Researcher: The target is a carrier domain-containing protein from Polynucleobacter.

Target sequence: MLTFDNIISLIQDSLDGLYSASMIESKIQISDNTPLFGGQSNIDSMCFVALITDVEDGLCRSTGKDVFVVLSDIEELYPDSPVLTAGMLANYLVSLGND

Starting minibinder: SPRERERKLRKILRVLVRIFRDLLGDGFPPGEAPPAPGKRAAWRRGFGLQDILDILRAAKEHLSEEGFRESAEELLEEAEPDPPVARRIREVIQ

The two are predicted to dock like this:
Amino acid sequence: MLTFDNIISLIQDSLDGLYSASMIESKIQISDNTPLFGGQSNIDSMCFVALITDVEDGLCRSTGKDVFVVLSDIEELYPDSPVLTAGMLANYLVSLGND
Amino acid sequence: SPRERERKLRKILRVLVRIFRDLLGDGFPPGEAPPAPGKRAAWRRGFGLQDILDILRAAKEHLSEEGFRESAEELLEEAEPDPPVARRIREVIQ
């Protein structure tokens, strides 16, 4: 029942929350290609982990089951990309949440 | 806001233990995961132990001693099989 767009909204909500918590200095409006981690990203590792916690919580609420992000699994999907984009993360999370 | 930051930091620490296990289980570096022969994916290359230590330092600065110590001790338990890593974590806790 999870859609790609639902997960993009979860990611957006997390980034908005980081701004509200003063953990990032500017609001980030995401699209599929927005870098979240890696070469071109302006998001530090603490904020990236915070994002992971927020999407896990959102998936748990949506699916009713404990969902855990495994970074090494994402790495296997996108080994050559210099960045992890919002679209790439959402694609992984759709598979994780619907399985 | 400081209150929202504290709440987010507590959540981060709970997940950090699992991420740390993921890092150690994959043999960071020199992980020889079969699909990636001794290499991390390009996007993940910069995330490792130092980032975990930096997150612990930030949490120590902003959390109560009790809240910080509970999570930090759990992370230390996961690091015990690797004494150099455990020492790095203890240094931050103190």
């Amino acid at each position: 029942m999870l859609t790609f767009d639902n997960i993009i909204s979860l990611i957006q909500d997390s980034l908005d929350g980081l701004y509200s918590a003063s953990m990032i200095e500017s609001k980030i409006q995401i699209s599929d290609n927005t870098p979240l981690f890696g070469g071109q990203s302006n998001i530090d590792s603490m904020c990236f982990v915070a994002l992971i916690t927020d999407v896990e919580d959102g998936l748990c609420r949506s699916t009713g089951k404990d969902v855990f992000v495994v970074l090494s699994d994402i790495e296997e999907l996108y080994p050559d990309s210099p960045v992890l984009t919002a679209g790439m993360l959402a694609n992984y999370l759709v598979s994780l949440g619907n399985d | 806001s400081p209150r929202e930051r504290e709440r987010k930091l507590r959540k981060i620490l709970r997940v950090l233990v699992r991420i740390f296990r993921d890092l150690l289980g994959d043999g960071f570096p020199p992980g020889e995961a079969p699909p990636a022969p001794g290499k991390r994916a390009a996007w993940r290359r910069g995330f490792g132990l130092q980032d975990i230590l930096d997150i612990l330092r930030a949490a120590k600065e902003h959390l109560s001693e009790e809240g910080f110590r509970e999570s930090a001790e759990e992370l230390l338990e996961e690091a015990e099989p690797d004494p150099p890593v455990a020492r790095r974590i203890r240094e931050v806790i103190q």

Modeller: All structures and outcomes here are computed predictions, not assay measurements.

Researcher: Binder K8, in helix 1, lies against target G17, L18, A21 and M23 and forms a salt bridge with D54. Does predicted binding rise after K8R?

Modeller: No, it stays flat. Arginine keeps only target M23 and the D54 bridge, so the other contacts may contribute little with lysine here. The starting design stays.

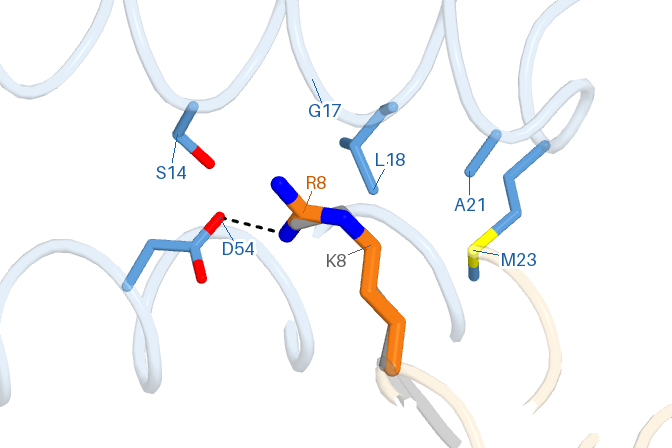
K8R, with the old side chain gray, the new one orange, and target S14, G17, L18, A21, M23 and D54 blue. Each close-up shows one of several predicted models, with close polar atoms joined by dashes; the discussion ignores those that don't recur across predictions.

Researcher: Binder loop residue P35 has no stable target contact, while A42 makes a backbone hydrogen bond with target P79. True or false: P35E/A42D would favor binding.

Modeller: False; predicted binding is unaffected. Binder D42 loses that bond and sits near the like-charged target E75, while E35 stays unengaged. The loop seems tolerant here. Neither substitution is kept.

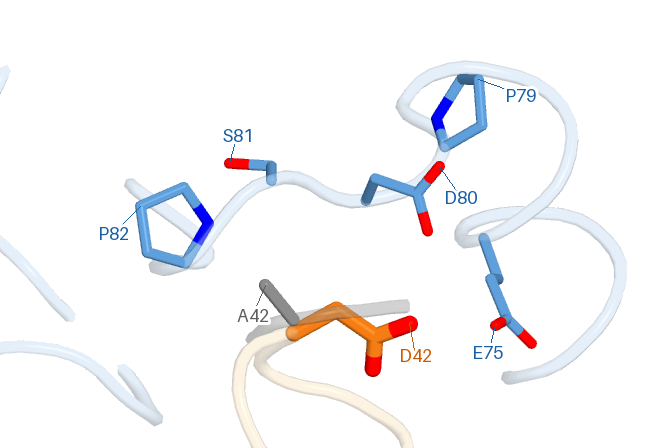
A42D beside target E75, P79, D80, S81 and P82.

Researcher: In binder helix 1, E4 touches target S20 and A21, and D22 hydrogen-bonds to target L71 and S72. What does E4D/D22Q do?

Modeller: Nothing notable; modelled binding holds steady, and the pair is dropped. The shorter D4 loses its hold on the target, while Q22 bonds to the backbone of target V69 and L71. A new contact between binder V15 and target V49 may compensate.

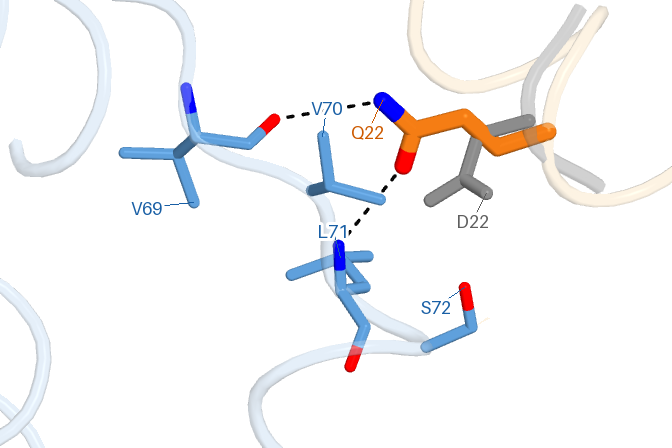
D22Q with target V69, V70, L71 and S72.

Researcher: Binder R5, in helix 1, rests on target M23, and A42 bonds to the target's P79 backbone. Does R5I/A42R weaken binding?

Modeller: No, predicted binding looks unaffected. Isoleucine only grazes target A21, while arginine keeps the backbone bond and adds target D80 and P82. Gains and losses may cancel, and neither substitution is kept.

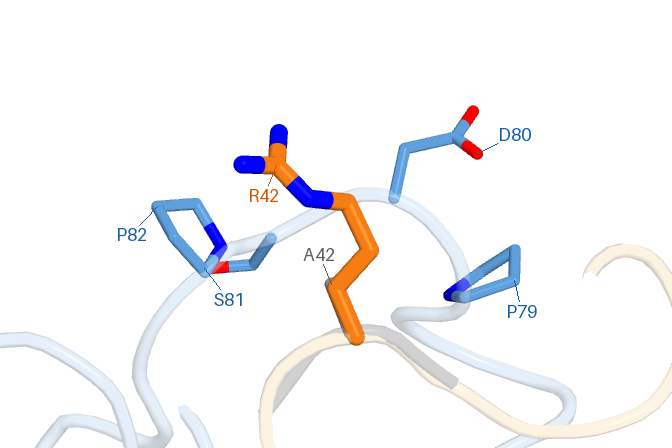
A42R with target P79, D80, S81 and P82.

Researcher: Binder R18, in helix 1, forms a salt bridge with target E56 and leans on F68; binder loop residue K39 brushes target E75. Can you tell me whether R18K/K39L damages the interface?

Modeller: Yes, binding is predicted to suffer, so the starting design stays. Lysine keeps target F68 but loses E56, while leucine meets target V83 and L84 and bonds to S81 through its backbone. The lost salt bridge may outweigh these gains, but neither substitution is tested alone.

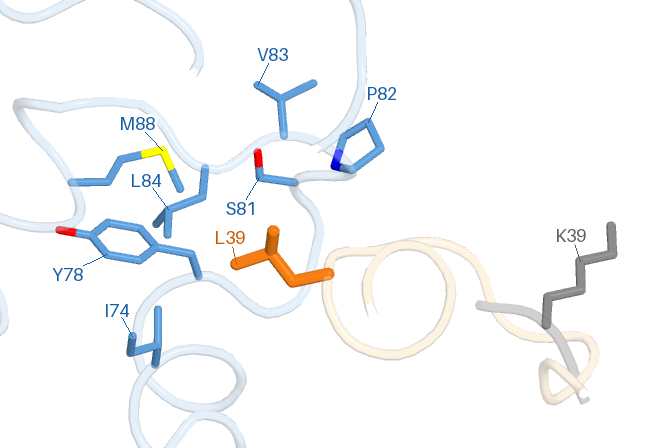
K39L, with the old binder laid onto the new pose, near target I74, S81, V83 and L84.

Researcher: Binder K8 spans target G17, L18, A21, M23 and D54, whereas P35 has no steady partner. Determine whether binding rises after K8R/P35E.

Modeller: No, it stays flat in the prediction. Arginine retains all those partners except A21, and glutamate finds none. Conserving a long, positive side chain probably explains the tolerance. The design is unchanged.

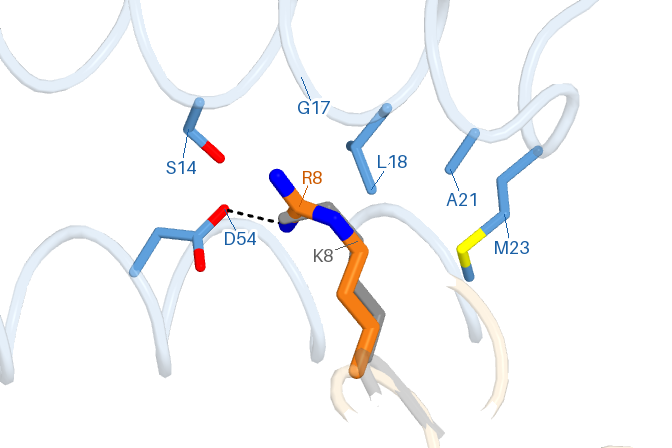
K8R among target G17, L18, A21, M23 and D54.

Researcher: Binder loop residue R40 only skims target E75. True or false: R40K would favor binding.

Modeller: False; computed binding is unaffected. Lysine lightly touches target E75 and P79, suggesting a peripheral position where either positive residue serves. R40 stays.

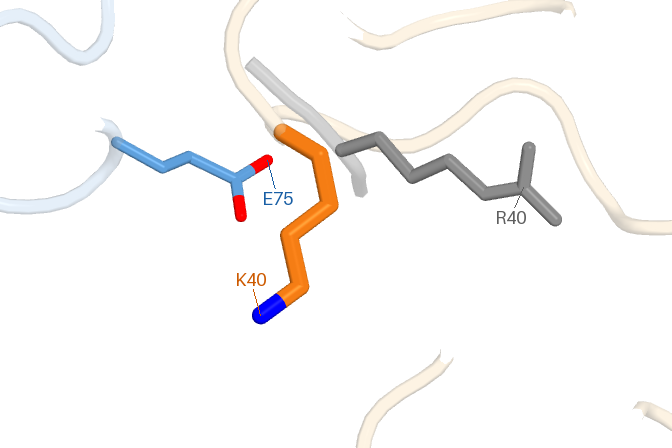
R40K beside target E75.

Researcher: The binder's first residue, S1, shares a backbone hydrogen bond with target S20. What does S1Q do to binding?

Modeller: Nothing notable is predicted. Glutamine loses the bond and just brushes target S20 and A21, so this terminal bond seems dispensable. S1 stays.

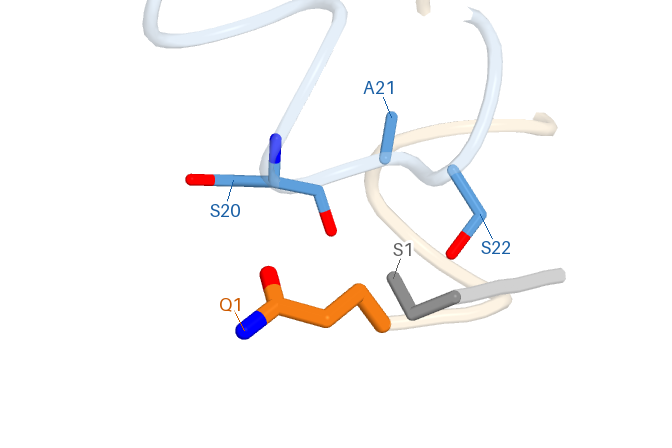
S1Q near target S20, A21 and S22.

Researcher: In binder helix 1, I12 sits against target V49 and A50, and V15 against target T53. Does I12F/V15A weaken binding?

Modeller: Yes, predicted binding falls sharply, and the pair is discarded. The variant cannot be placed reliably on the target, so its contacts are unknown. Phenylalanine may crowd a snug surface, alanine may leave a gap, or both.

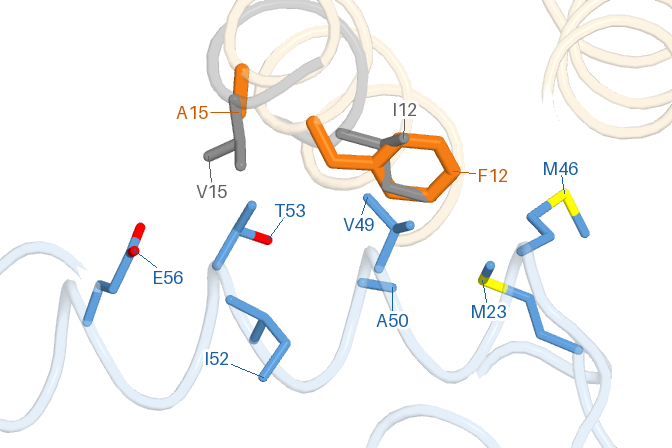
I12F/V15A with target M46, V49, A50, I52 and T53.

Researcher: Binder L75, in helix 3, makes no lasting contact with the target. Would you be able to tell me whether L75I damages the interface?

Modeller: No, it is predicted to benefit binding greatly, and this becomes the best design so far. Isoleucine also stays off the target. Elsewhere, binder F47 gains target F48, and binder W43 loses a hydrogen bond to the target's Y78 backbone. These changes hardly explain so large a gain; branching closer to the backbone might adjust the binder's own packing.

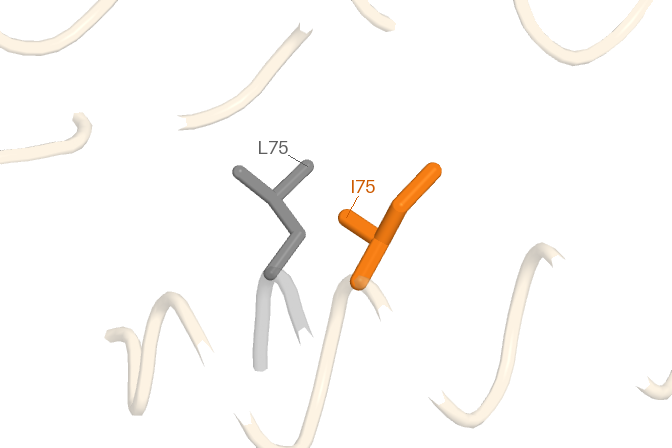
L75I, with no target residue close enough to draw.

Researcher: In that design, binder K8 still meets target G17, L18, A21, M23 and D54, while A42 now rests on target P82. Does binding rise after K8F/A42G?

Modeller: Yes, predicted binding rises, and both substitutions join L75I in the best design so far. Phenylalanine lies against the same residues without the salt bridge, and glycine grazes target S81. Binder W43 gains target F48 and binder R44 gains target S72, though binder A41 loses contacts. The ring may suit the largely nonpolar patch, or glycine may let the loop settle; their shares cannot be separated.

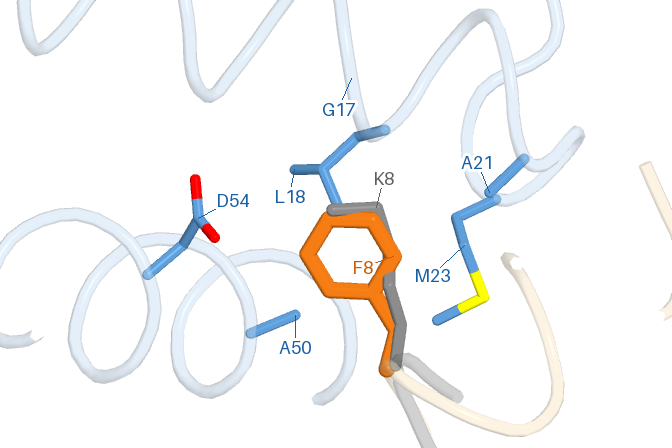
K8F among target G17, L18, A21, M23, A50 and D54.

Researcher: Binder loop residues D26 and P34 both lack stable target contacts. True or false: relative to the best design so far, D26K/P34E would favor binding.

Modeller: False; it is predicted to disfavor binding strongly, and is dropped. Lysine reaches target S72 and forms a salt bridge with E76, while glutamate stays unengaged. However, binder D22 loses packing against target V70 and L71, and binder L23 also loses L71. The new bridge may displace the end of helix 1, or removing proline may loosen the loop.

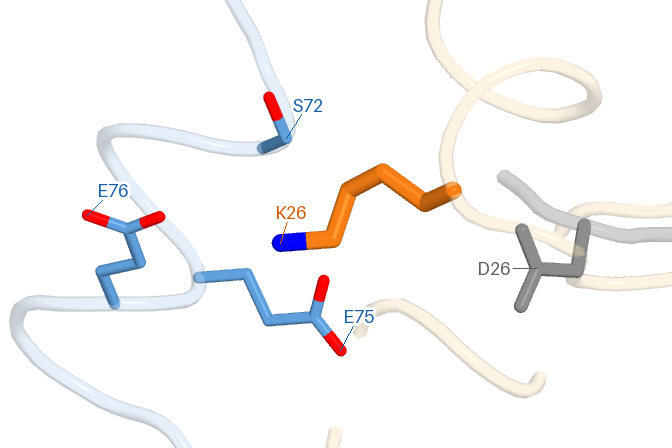
D26K with target S72, E75 and E76.

Researcher: Binder loop residue F47 nestles against target F37, S45 and F48. What does F47H do?

Modeller: It greatly weakens predicted binding, so F47 stays. Histidine keeps only target F37. A smaller, more polar ring probably suits this aromatic patch poorly.

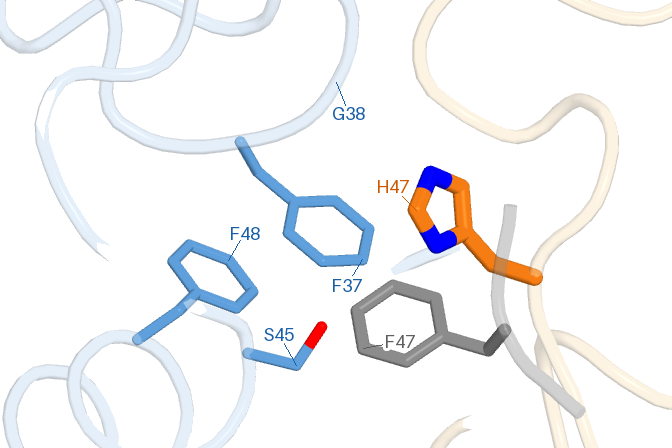
F47H with target F37, G38, S45 and F48.

Researcher: In the same binder loop, G42 grazes target S81, while R44 touches target S72 and forms a salt bridge with E75. Does G42S/R44A weaken binding?

Modeller: No, modelled binding looks unaffected. Serine skims target P79, S81 and P82, and alanine still touches E75. The bridge appears dispensable, perhaps because binder W43 now also meets target E75. Neither substitution is kept.

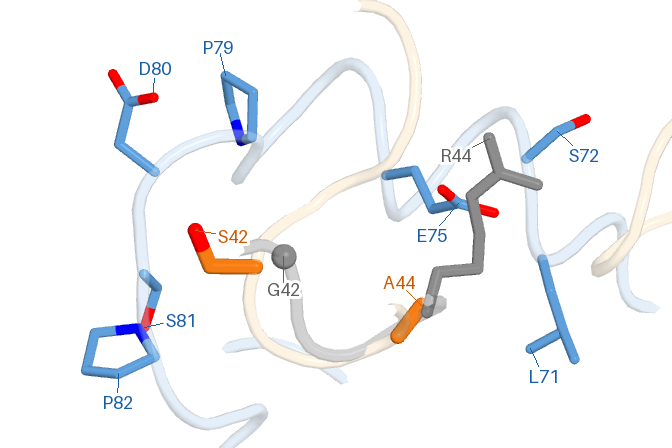
G42S/R44A near target S72, E75, P79, S81 and P82.

Researcher: Binder K11, in helix 1, lies on target T53 and forms salt bridges with D54 and D57. Can you tell me whether K11R damages the interface?

Modeller: No, binding is expected to hold. Arginine keeps only the bridge to target D54, so a positive charge near these acids may suffice. K11 stays.

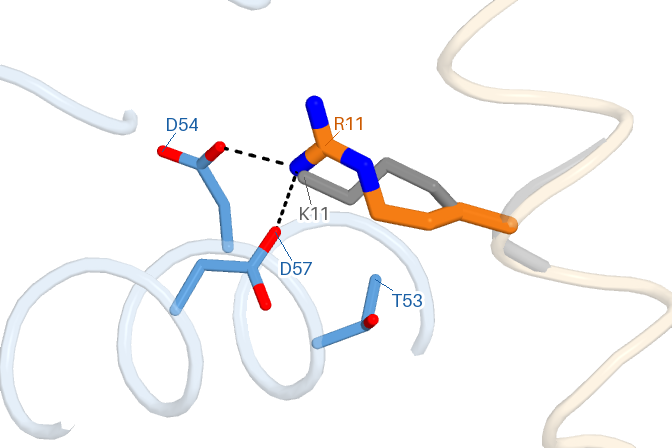
K11R with target T53, D54 and D57.

Researcher: Binder A59, in helix 2, has no persistent target contact. Determine whether binding rises after A59L.

Modeller: No, predicted binding falls steeply, and A59 stays. Leucine does not engage the target either, and the contacts gained elsewhere don't explain the loss. Its bulk may disturb how the binder's helices fit together.

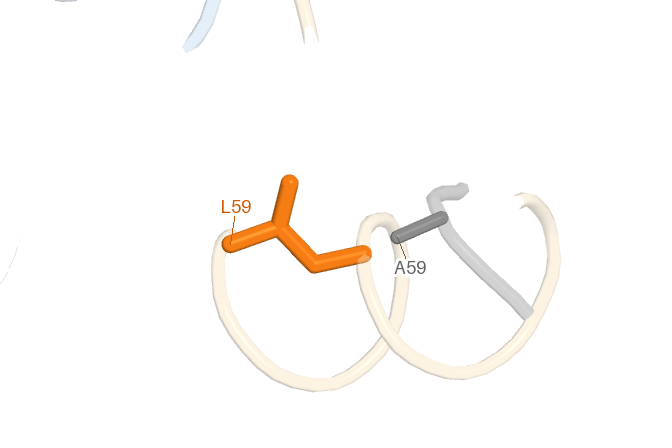
A59L, with no target residue near enough to show.

Researcher: Which design is best overall?

Modeller: The one carrying K8F/A42G/L75I. It is predicted to bind far better than the start, with a confidently modelled interface.

Final sequence: SPRERERFLRKILRVLVRIFRDLLGDGFPPGEAPPAPGKRAGWRRGFGLQDILDILRAAKEHLSEEGFRESAEEILEEAEPDPPVARRIREVIQ

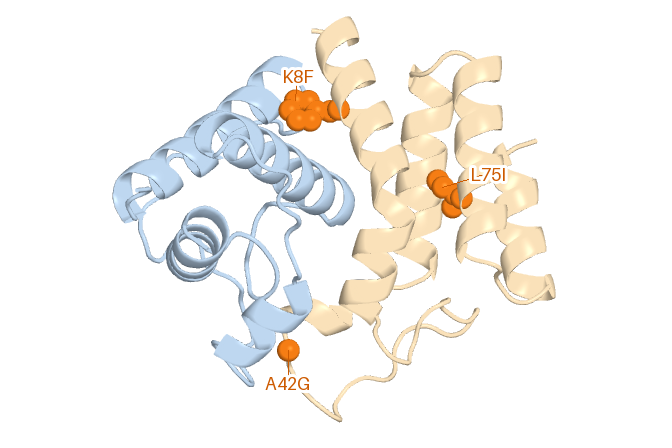
The final complex, with the target pale blue, the binder pale orange and the substituted side chains as orange spheres.

Researcher: What does this target want from a binder?

Modeller: The predictions favor nonpolar contacts bordered by polar ones. The clearest preference is phenylalanine over histidine at binder position 47, against target F37 and F48. Binder W43, never varied, shares that patch and reaches target L71, I74, V83 and L84. Along helix 1, the favored design has F8 by target L18 and M23, introduced together with G42 in the loop, and the branched I12 and V15 against target V49, A50 and T53.

At the borders, it pairs a positive residue at binder 11 with target D54, binder R18 with target E56, and a hydrogen-bonding side chain at binder 22 with the target's L71 backbone. Binder positions 1, 40, 42 and 44 look tolerant.

Away from the interface, the predictions strongly favor isoleucine at binder 75 and alanine at 59, each over leucine. They also argue against I12F/V15A, R18K/K39L and D26K/P34E as pairs. The last suggests that a new salt bridge may not make up for lost packing.